Student: This site on the bacterial ribonuclease VapC mixes hydrophobic helix surfaces with charges of both signs and a proline-containing loop. How does an antibody Fv cover the oily parts while satisfying the polar ones?

The target is: MYLLDTNILSELRRPKPHGAVLAWLEGVADTDLYLSAVTVGEIQAGIEITRRQDAAKAAEIEAWLDAVVETRHVLPMDGRVFREWARLMHGKPDTLIEDAMIAATARVHGLTVVTRNIRDFQSFGVPLLDPFKTE

The starting Fv is: VH: QVQLVQSGAEVKKPGASVKVSCKASGYSLTGYYINWMRQAPGQGLEWMGWINAYNGKTTYADKFQGRVTFTLDTSISTAYMELSRLRSDDTAVYYCARENPLTPFEFLYWGQGTLVTVSS VL: DVVMTQSPLSLPVTLGQPASISCRSSQSLSRSSEYTYLHWYLQKPGQSPQLLIYLASNQASGVPDRFSGSGSGTDFTLKISRVEAEDVGVYYCMQSLQQPYTFGQGTKLEIK

The predicted pose of the binder on its target:
Amino acid sequence: MYLLDTNILSELRRPKPHGAVLAWLEGVADTDLYLSAVTVGEIQAGIEITRRQDAAKAAEIEAWLDAVVETRHVLPMDGRVFREWARLMHGKPDTLIEDAMIAATARVHGLTVVTRNIRDFQSFGVPLLDPFKTE
Amino acid sequence: QVQLVQSGAEVKKPGASVKVSCKASGYSLTGYYINWMRQAPGQGLEWMGWINAYNGKTTYADKFQGRVTFTLDTSISTAYMELSRLRSDDTAVYYCARENPLTPFEFLYWGQGTLVTVSS
Amino acid sequence: DVVMTQSPLSLPVTLGQPASISCRSSQSLSRSSEYTYLHWYLQKPGQSPQLLIYLASNQASGVPDRFSGSGSGTDFTLKISRVEAEDVGVYYCMQSLQQPYTFGQGTKLEIK
Repeated sequence: MYLLDTNILSELRRPKPHGAVLAWLEGVADTDLYLSAVTVGEIQAGIEITRRQDAAKAAEIEAWLDAVVETRHVLPMDGRVFREWARLMHGKPDTLIEDAMIAATARVHGLTVVTRNIRDFQSFGVPLLDPFKTE
Repeated sequence: QVQLVQSGAEVKKPGASVKVSCKASGYSLTGYYINWMRQAPGQGLEWMGWINAYNGKTTYADKFQGRVTFTLDTSISTAYMELSRLRSDDTAVYYCARENPLTPFEFLYWGQGTLVTVSS
Repeated sequence: DVVMTQSPLSLPVTLGQPASISCRSSQSLSRSSEYTYLHWYLQKPGQSPQLLIYLASNQASGVPDRFSGSGSGTDFTLKISRVEAEDVGVYYCMQSLQQPYTFGQGTKLEIK
């Protein structure tokens, strides 16, 4: 049971995604893949920035995000998750806010966080997987 | 391994309907689009539309709108294409193909094809 | 609908020689400068189509290096640097820029 970090989704969208990430994805049942509402929000924020500079590019990314959200389990930030987030954030710098939200989602739902950025997540006590190194 | 296995060949009379199955194995059906194409004898490929296997939403090419229906039975990992009011020019091999919206690949995995023959 | 036109429709080739297939679209296959929504498939005799090249120039996994794709806008080319016996079949270009997705008429490659 896996929760994808934002940078894994961004990798998969690239014209030539990393071969190890693709191999990992092919071996995982789609019913085991989850997204956080935080990740959807982070991508949408990037789309709005891009829209000011290149509306056609923003529309391409937005169409992709629509297809992703329509085909995946997107886990909300509910009260259980926000309580866990608050526990994880105690004594931590604000630069970890979004990562802690992803980690809290994973803890509440018993998921492994899939990320390249293992170091940012290690203090949250969640299972981690780096798919760039799983081949 | 990822496989799409289609139902066997069918012979139909004009005006009948046909229902072709596409069973997924080696992965869960949900989380992907299932696209349907056909190929008339000696002709090229023609896209018929797709179904979102996660939520059941469909899109049909205008040419087939009103005659084609895509459905799912997720309990047995199977997608279906039903074409009604068959005509002789519906004689073709019908294919299902998987589309993963997470990746940039178009139609990496195809079923083996189902020949539908419409003759009087 | 986007019309996809292939040339030639029949391509007899000697083993070991290069081959080249052209595909032209009735409109540009780029929505922006980021992606070109043009793909190449090979249908070997008695088989379903298999993906060779995606987004104009990217080899699909497991496709031999002798296959390459190029082009942008409305003009695209598939090249085989050295034709092998296993390359026999019908080659299709396909656009996914807009629905309905459309295929070229096919190019039948044969060994002469």

Tutor: Every structure and effect here comes from a model's prediction of the interface, not from measurement. H: and L: mark the antibody's heavy and light chains, target residues have no prefix, and each chain is numbered sequentially.

Student: What do H:N100W and L:Y54F do in the first trial?

Tutor: Predicted binding is reduced. In CDR-H3, H:N100 only grazes L25 and R72, whereas tryptophan rests against L25. But framework residue L:Y54 loses its hydroxyl and its hydrogen bond to the P15 backbone, and H:P104 leaves P17. Those losses may outweigh the new packing.

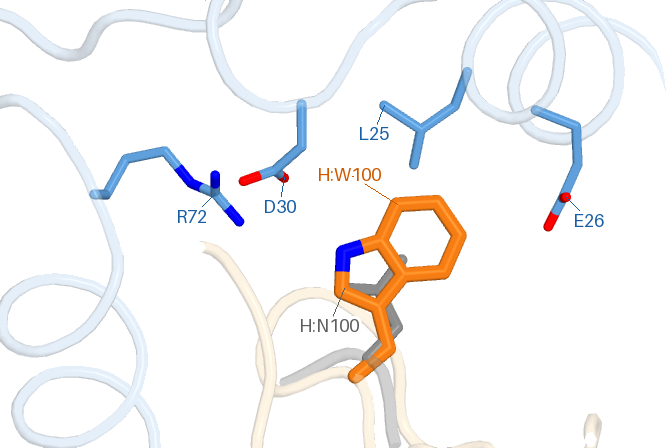
H:N100W near L25, E26 and R72, with the old side chain gray, the new orange and target residues blue. In every panel, a dashed line is a polar contact in that particular model; some don't hold up in repeat predictions, and the text doesn't count them.

Student: And H:Y54N with H:P104T?

Tutor: That ranks far worse. In the parent, H:Y54 of CDR-H2 lies across E70, T71, R72 and H73, hydrogen-bonding to H73, while H:P104 meets P15 and P17. The variant cannot be placed reliably, so blaming the lost rings is an inference.

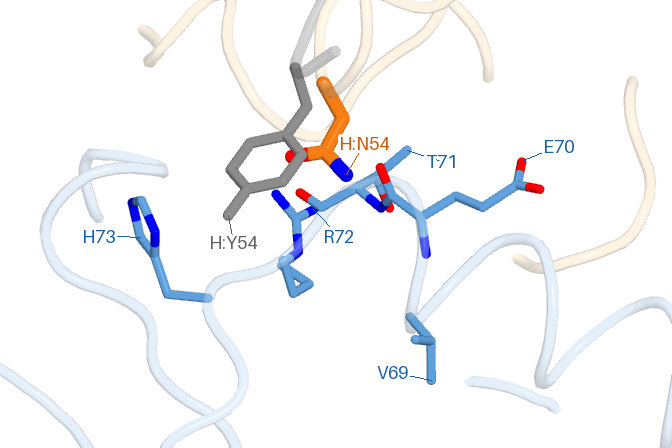
H:Y54N overlaid on the parent's pose, beside E70 through H73.

Student: What about H:Y33T and H:N52K?

Tutor: The calculation strongly disfavors them. H:Y33 in CDR-H1 normally covers A67 and T71, and H:N52 hydrogen-bonds to the E70 backbone. No dependable pose emerges, but threonine may be too short and lysine too long for those roles.

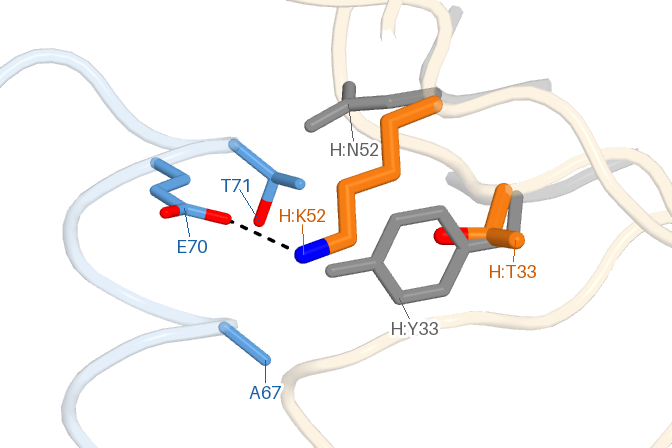
H:Y33T and H:N52K with A67, E70 and T71.

Student: How do H:T30Y and H:Y54E fare?

Tutor: The variant is much less likely to bind, by the model, and its placement is uncertain. The parent's H:T30 merely brushes D30, T31 and R72. Glutamate at H:54 would replace a broad aromatic contact with a negative charge near E70, a plausible penalty.

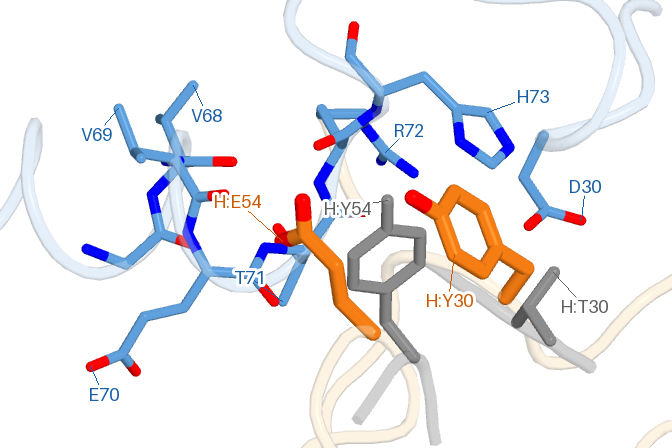
H:T30Y and H:Y54E overlaid on the parent's pose, near D30 and E70 through H73.

Student: Suppose the mutations are H:P104F and L:S32F?

Tutor: The modelled interface deteriorates sharply, leaving no trustworthy pose. The original proline fits against P15 and P17, while L:S32 in CDR-L1 touches K57 and hydrogen-bonds to E60. Phenylalanine could crowd either spot, and it lacks serine's hydroxyl.

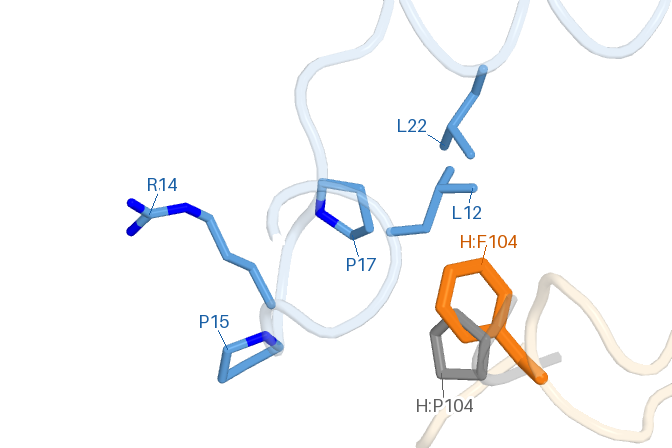
H:P104F among L12, P15, P17 and L22.

Student: What if H:P104T is paired with L:Y54F?

Tutor: It ranks worse. Threonine only skims L12 through P15, giving up proline's packing. Phenylalanine lies against P15 but cannot hydrogen-bond to its backbone. Either change could loosen the modelled hold on this loop.

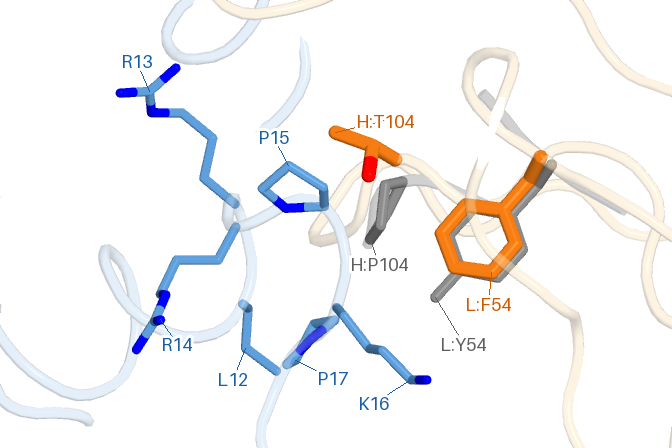
H:P104T and L:Y54F along L12 through P17.

Student: What happens with H:L29Y and H:F107R?

Tutor: Predicted binding is improved, and this variant replaces the start as parent. Neither old residue has a steady contact; the tyrosine just reaches D30, and the arginine has no stable partner. Elsewhere, the H:T30 backbone bonds to D30, H:Y33 meets E70 and H:T103 meets L12, while H:P104 leaves P15 and P17 and H:F105 leaves L22. The benefit may come from the loops resettling.

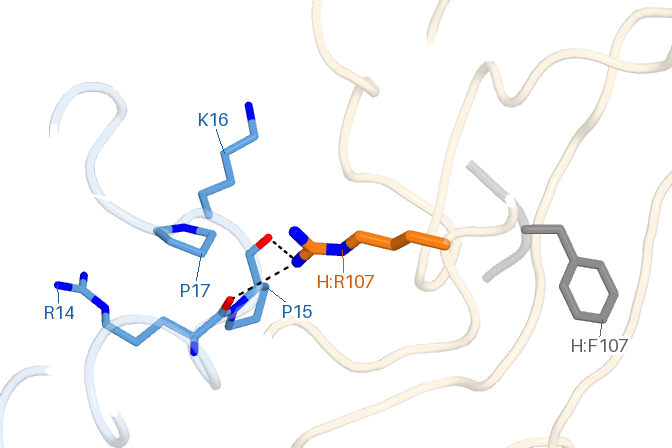
H:F107R near R14 through P17, with the earlier binder overlaid on the new pose.

Student: How about H:P101Y with H:F105L?

Tutor: They rank far worse. Tyrosine keeps proline's A67 contact and backbone hydrogen bond to W64 but loses T71, while leucine trades P15 for P17 and L22. H:Y33 also comes away from A67 and E70. CDR-L1 gains contacts, apparently too little to offset the disturbed helix packing.

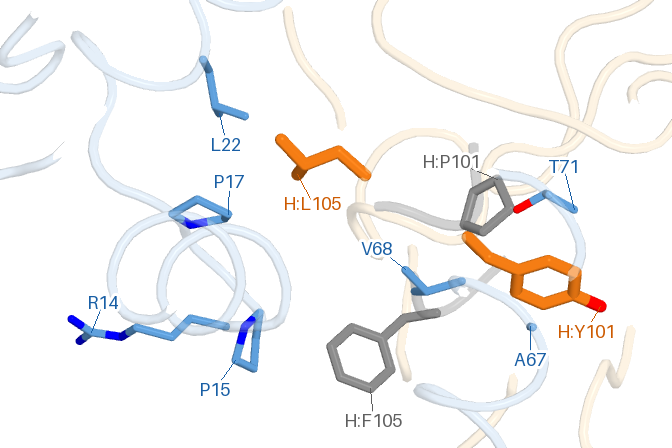
H:P101Y and H:F105L with P15, P17, L22, A67 and T71.

Student: And L:E34D with L:Y35F?

Tutor: Predicted binding is essentially unchanged, so the parent stays. Aspartate preserves both the K57 salt bridge and the awkward proximity to negative E60. Phenylalanine keeps P15 and adds packing against R13 and E60, while L:S32 loses its backbone bond to E60. These shifts may cancel.

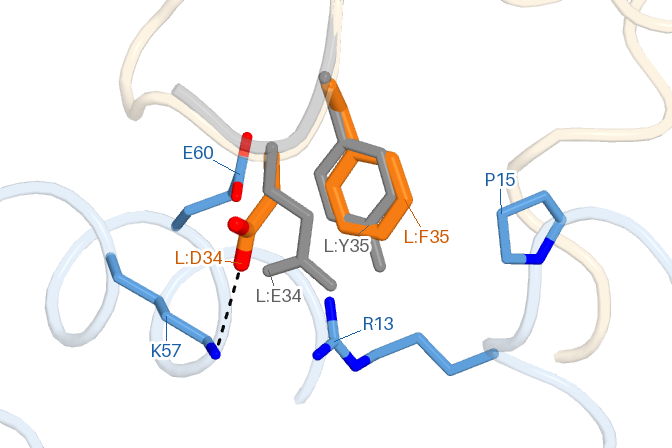
L:E34D and L:Y35F beside R13, P15, K57 and E60.

Student: What comes of H:N55S and H:R107K?

Tutor: They rank about level with the parent and are not kept. Serine, like asparagine, hardly reaches E70, and neither basic residue at H:107 has a lasting contact. These conservative swaps seem tolerated, although the L:S32 backbone bond disappears again.

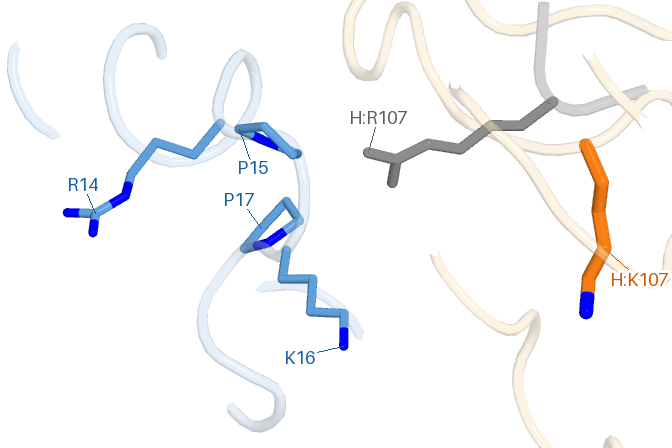
H:R107K with R14 through P17.

Student: Then H:N55K with L:Y54D?

Tutor: The calculation disfavors this pair. Lysine now leans on E70, but H:Y33 loses its packing there and on A67. Aspartate gives up both of tyrosine's interactions with P15, the packing and the backbone bond, probably because it is too short.

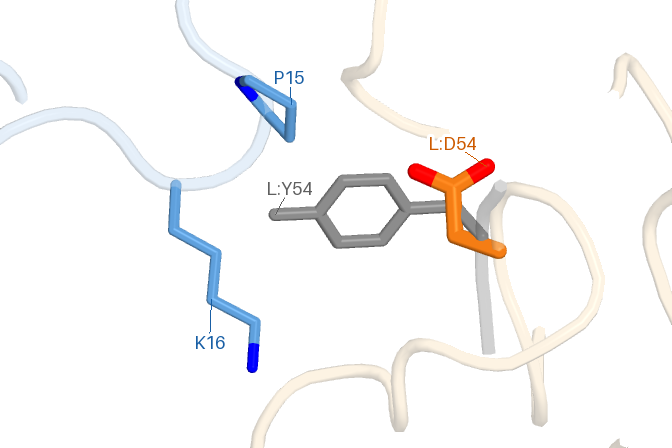
L:Y54D with P15 and K16.

Student: What do H:A53G and L:Q99L do?

Tutor: The modelled interface improves, and both enter the parent. These CDR-H2 and CDR-L3 positions have no steady target contact before or after. H:P101 gains V68, L:E34 switches its salt bridge from K57 to R13, and H:T30 and L:S32 lose backbone bonds. The contacts do not clearly explain the gain.

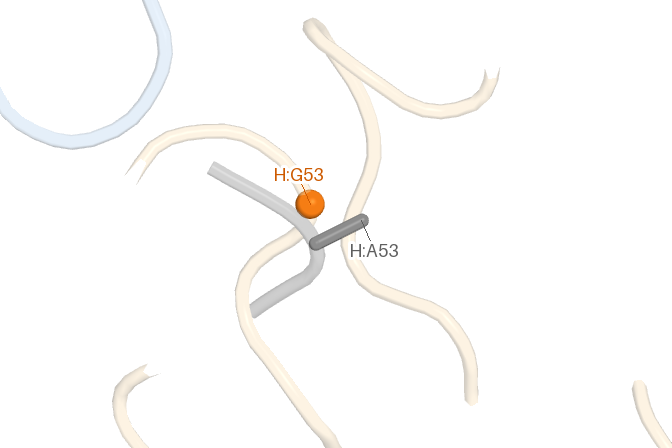
H:A53G, with no target residue close enough to draw.

Student: What about the reversal H:Y29L, together with L:Q59R?

Tutor: The calculation has no real preference, so the parent stands. Neither position engages the target in either form. H:G31 shifts its backbone bond from R72 to T71, and L:E34 returns to K57. Tyrosine at H:29 looks dispensable here, though this trial does not isolate it.

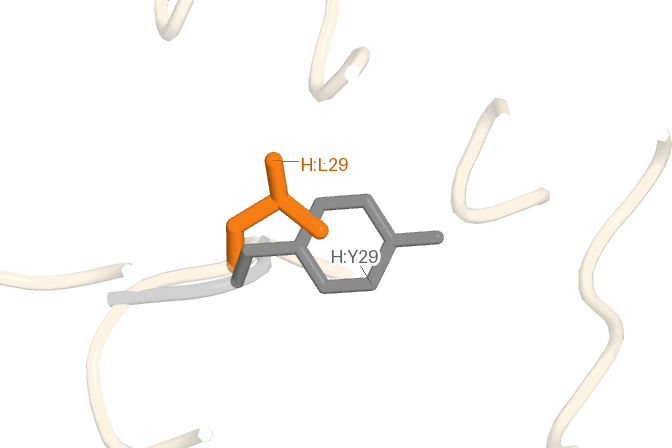
H:Y29L, with no target residue within drawing range.

Student: And H:Y32F with H:Y33V?

Tutor: Predicted binding is greatly reduced. Phenylalanine preserves the D30 contact. Valine, however, scarcely reaches T71, whereas H:Y33 covers A67, E70 and T71 and hydrogen-bonds to E70. That loss is the likelier cause.

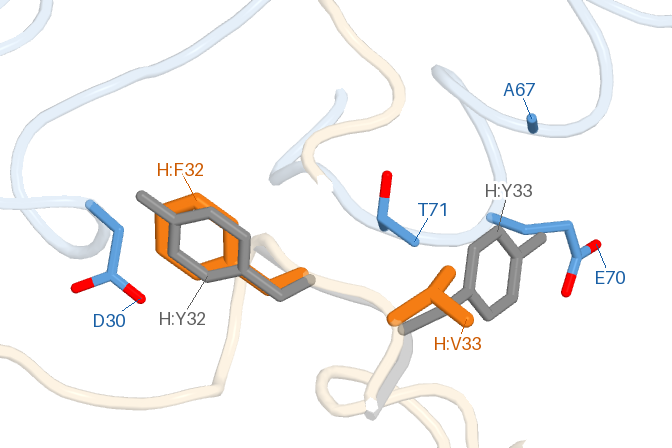
H:Y32F and H:Y33V with D30, A67, E70 and T71.

Student: How does H:Y33T do alongside H:N55T?

Tutor: It ranks far worse. H:55 stays at the fringe of E70, but threonine at H:33 loses all of tyrosine's contacts, and a regained salt bridge between L:E34 and K57 does not compensate. A hydroxyl apparently needs the ring's reach to be useful here.

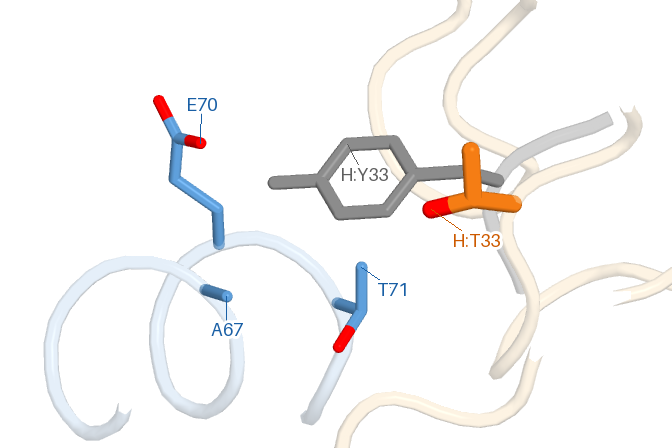
H:Y33T with A67, E70 and T71.

Student: What about H:E106P and L:S33K?

Tutor: This variant is more likely to bind, by the model, and both mutations are kept. Proline removes a negative charge near E26, plausibly easing repulsion. Neither new residue contacts the target steadily, nor does the old serine. H:L102 gains L4 and L12, and H:G31 bonds to the T71 backbone, while H:P101 leaves V68 and H:F105 leaves R13. L:E34 also no longer sits near E60, so either mutation could contribute.

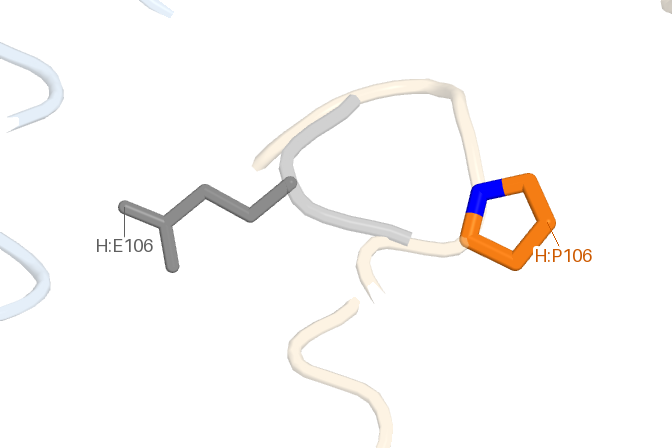
H:E106P, with the earlier binder overlaid on the new pose and no target residue near enough to draw.

Student: Which design ranks best overall?

Tutor: The one carrying H:L29Y, H:A53G, H:E106P, H:F107R, L:S33K and L:Q99L. It ranks far better than the start, and its interface is predicted with confidence.

Its sequence is: VH: QVQLVQSGAEVKKPGASVKVSCKASGYSYTGYYINWMRQAPGQGLEWMGWINGYNGKTTYADKFQGRVTFTLDTSISTAYMELSRLRSDDTAVYYCARENPLTPFPRLYWGQGTLVTVSS VL: DVVMTQSPLSLPVTLGQPASISCRSSQSLSRSKEYTYLHWYLQKPGQSPQLLIYLASNQASGVPDRFSGSGSGTDFTLKISRVEAEDVGVYYCMQSLQLPYTFGQGTKLEIK

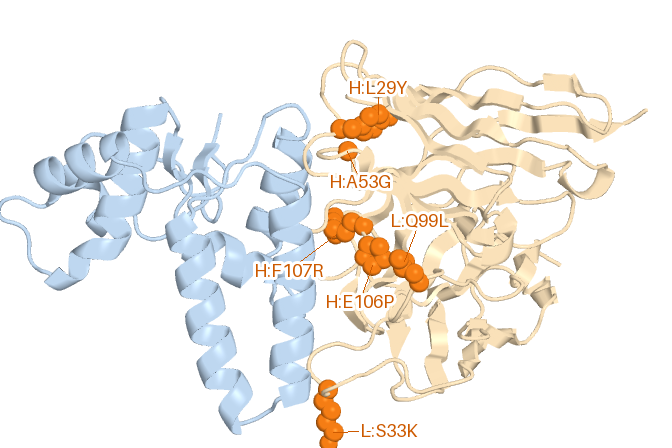
The final complex, with the target pale blue, the binder pale orange and side chains that differ from the start as orange spheres.

Student: So what does this target want from a binder?

Tutor: The predictions favor tyrosines at H:33 and H:54, combining packing with hydrogen bonds along A67 to H73, and asparagine at H:52 for the E70 backbone. CDR-H3 supplies compact hydrophobic residues: H:P101 against A67 and T71, H:L102 among L4, L12, L25 and V68, and H:P104 against R13 and W64.

Around that core, the best model has complementary polar groups. H:R107 and H:Y109 meet E26, L:E34 pairs with R13 and K57, and L:S32 and L:Y37 hydrogen-bond to E60. Tyrosine also appears preferred at L:54, although its P15 bond is absent from that model.

Since the mutations come in pairs, individual blame remains an inference. Still, the predictions argue against shortening H:Y33 or H:Y54, putting bulky rings at H:101, H:104 or L:32, and placing acidic side chains beside E26 or E70.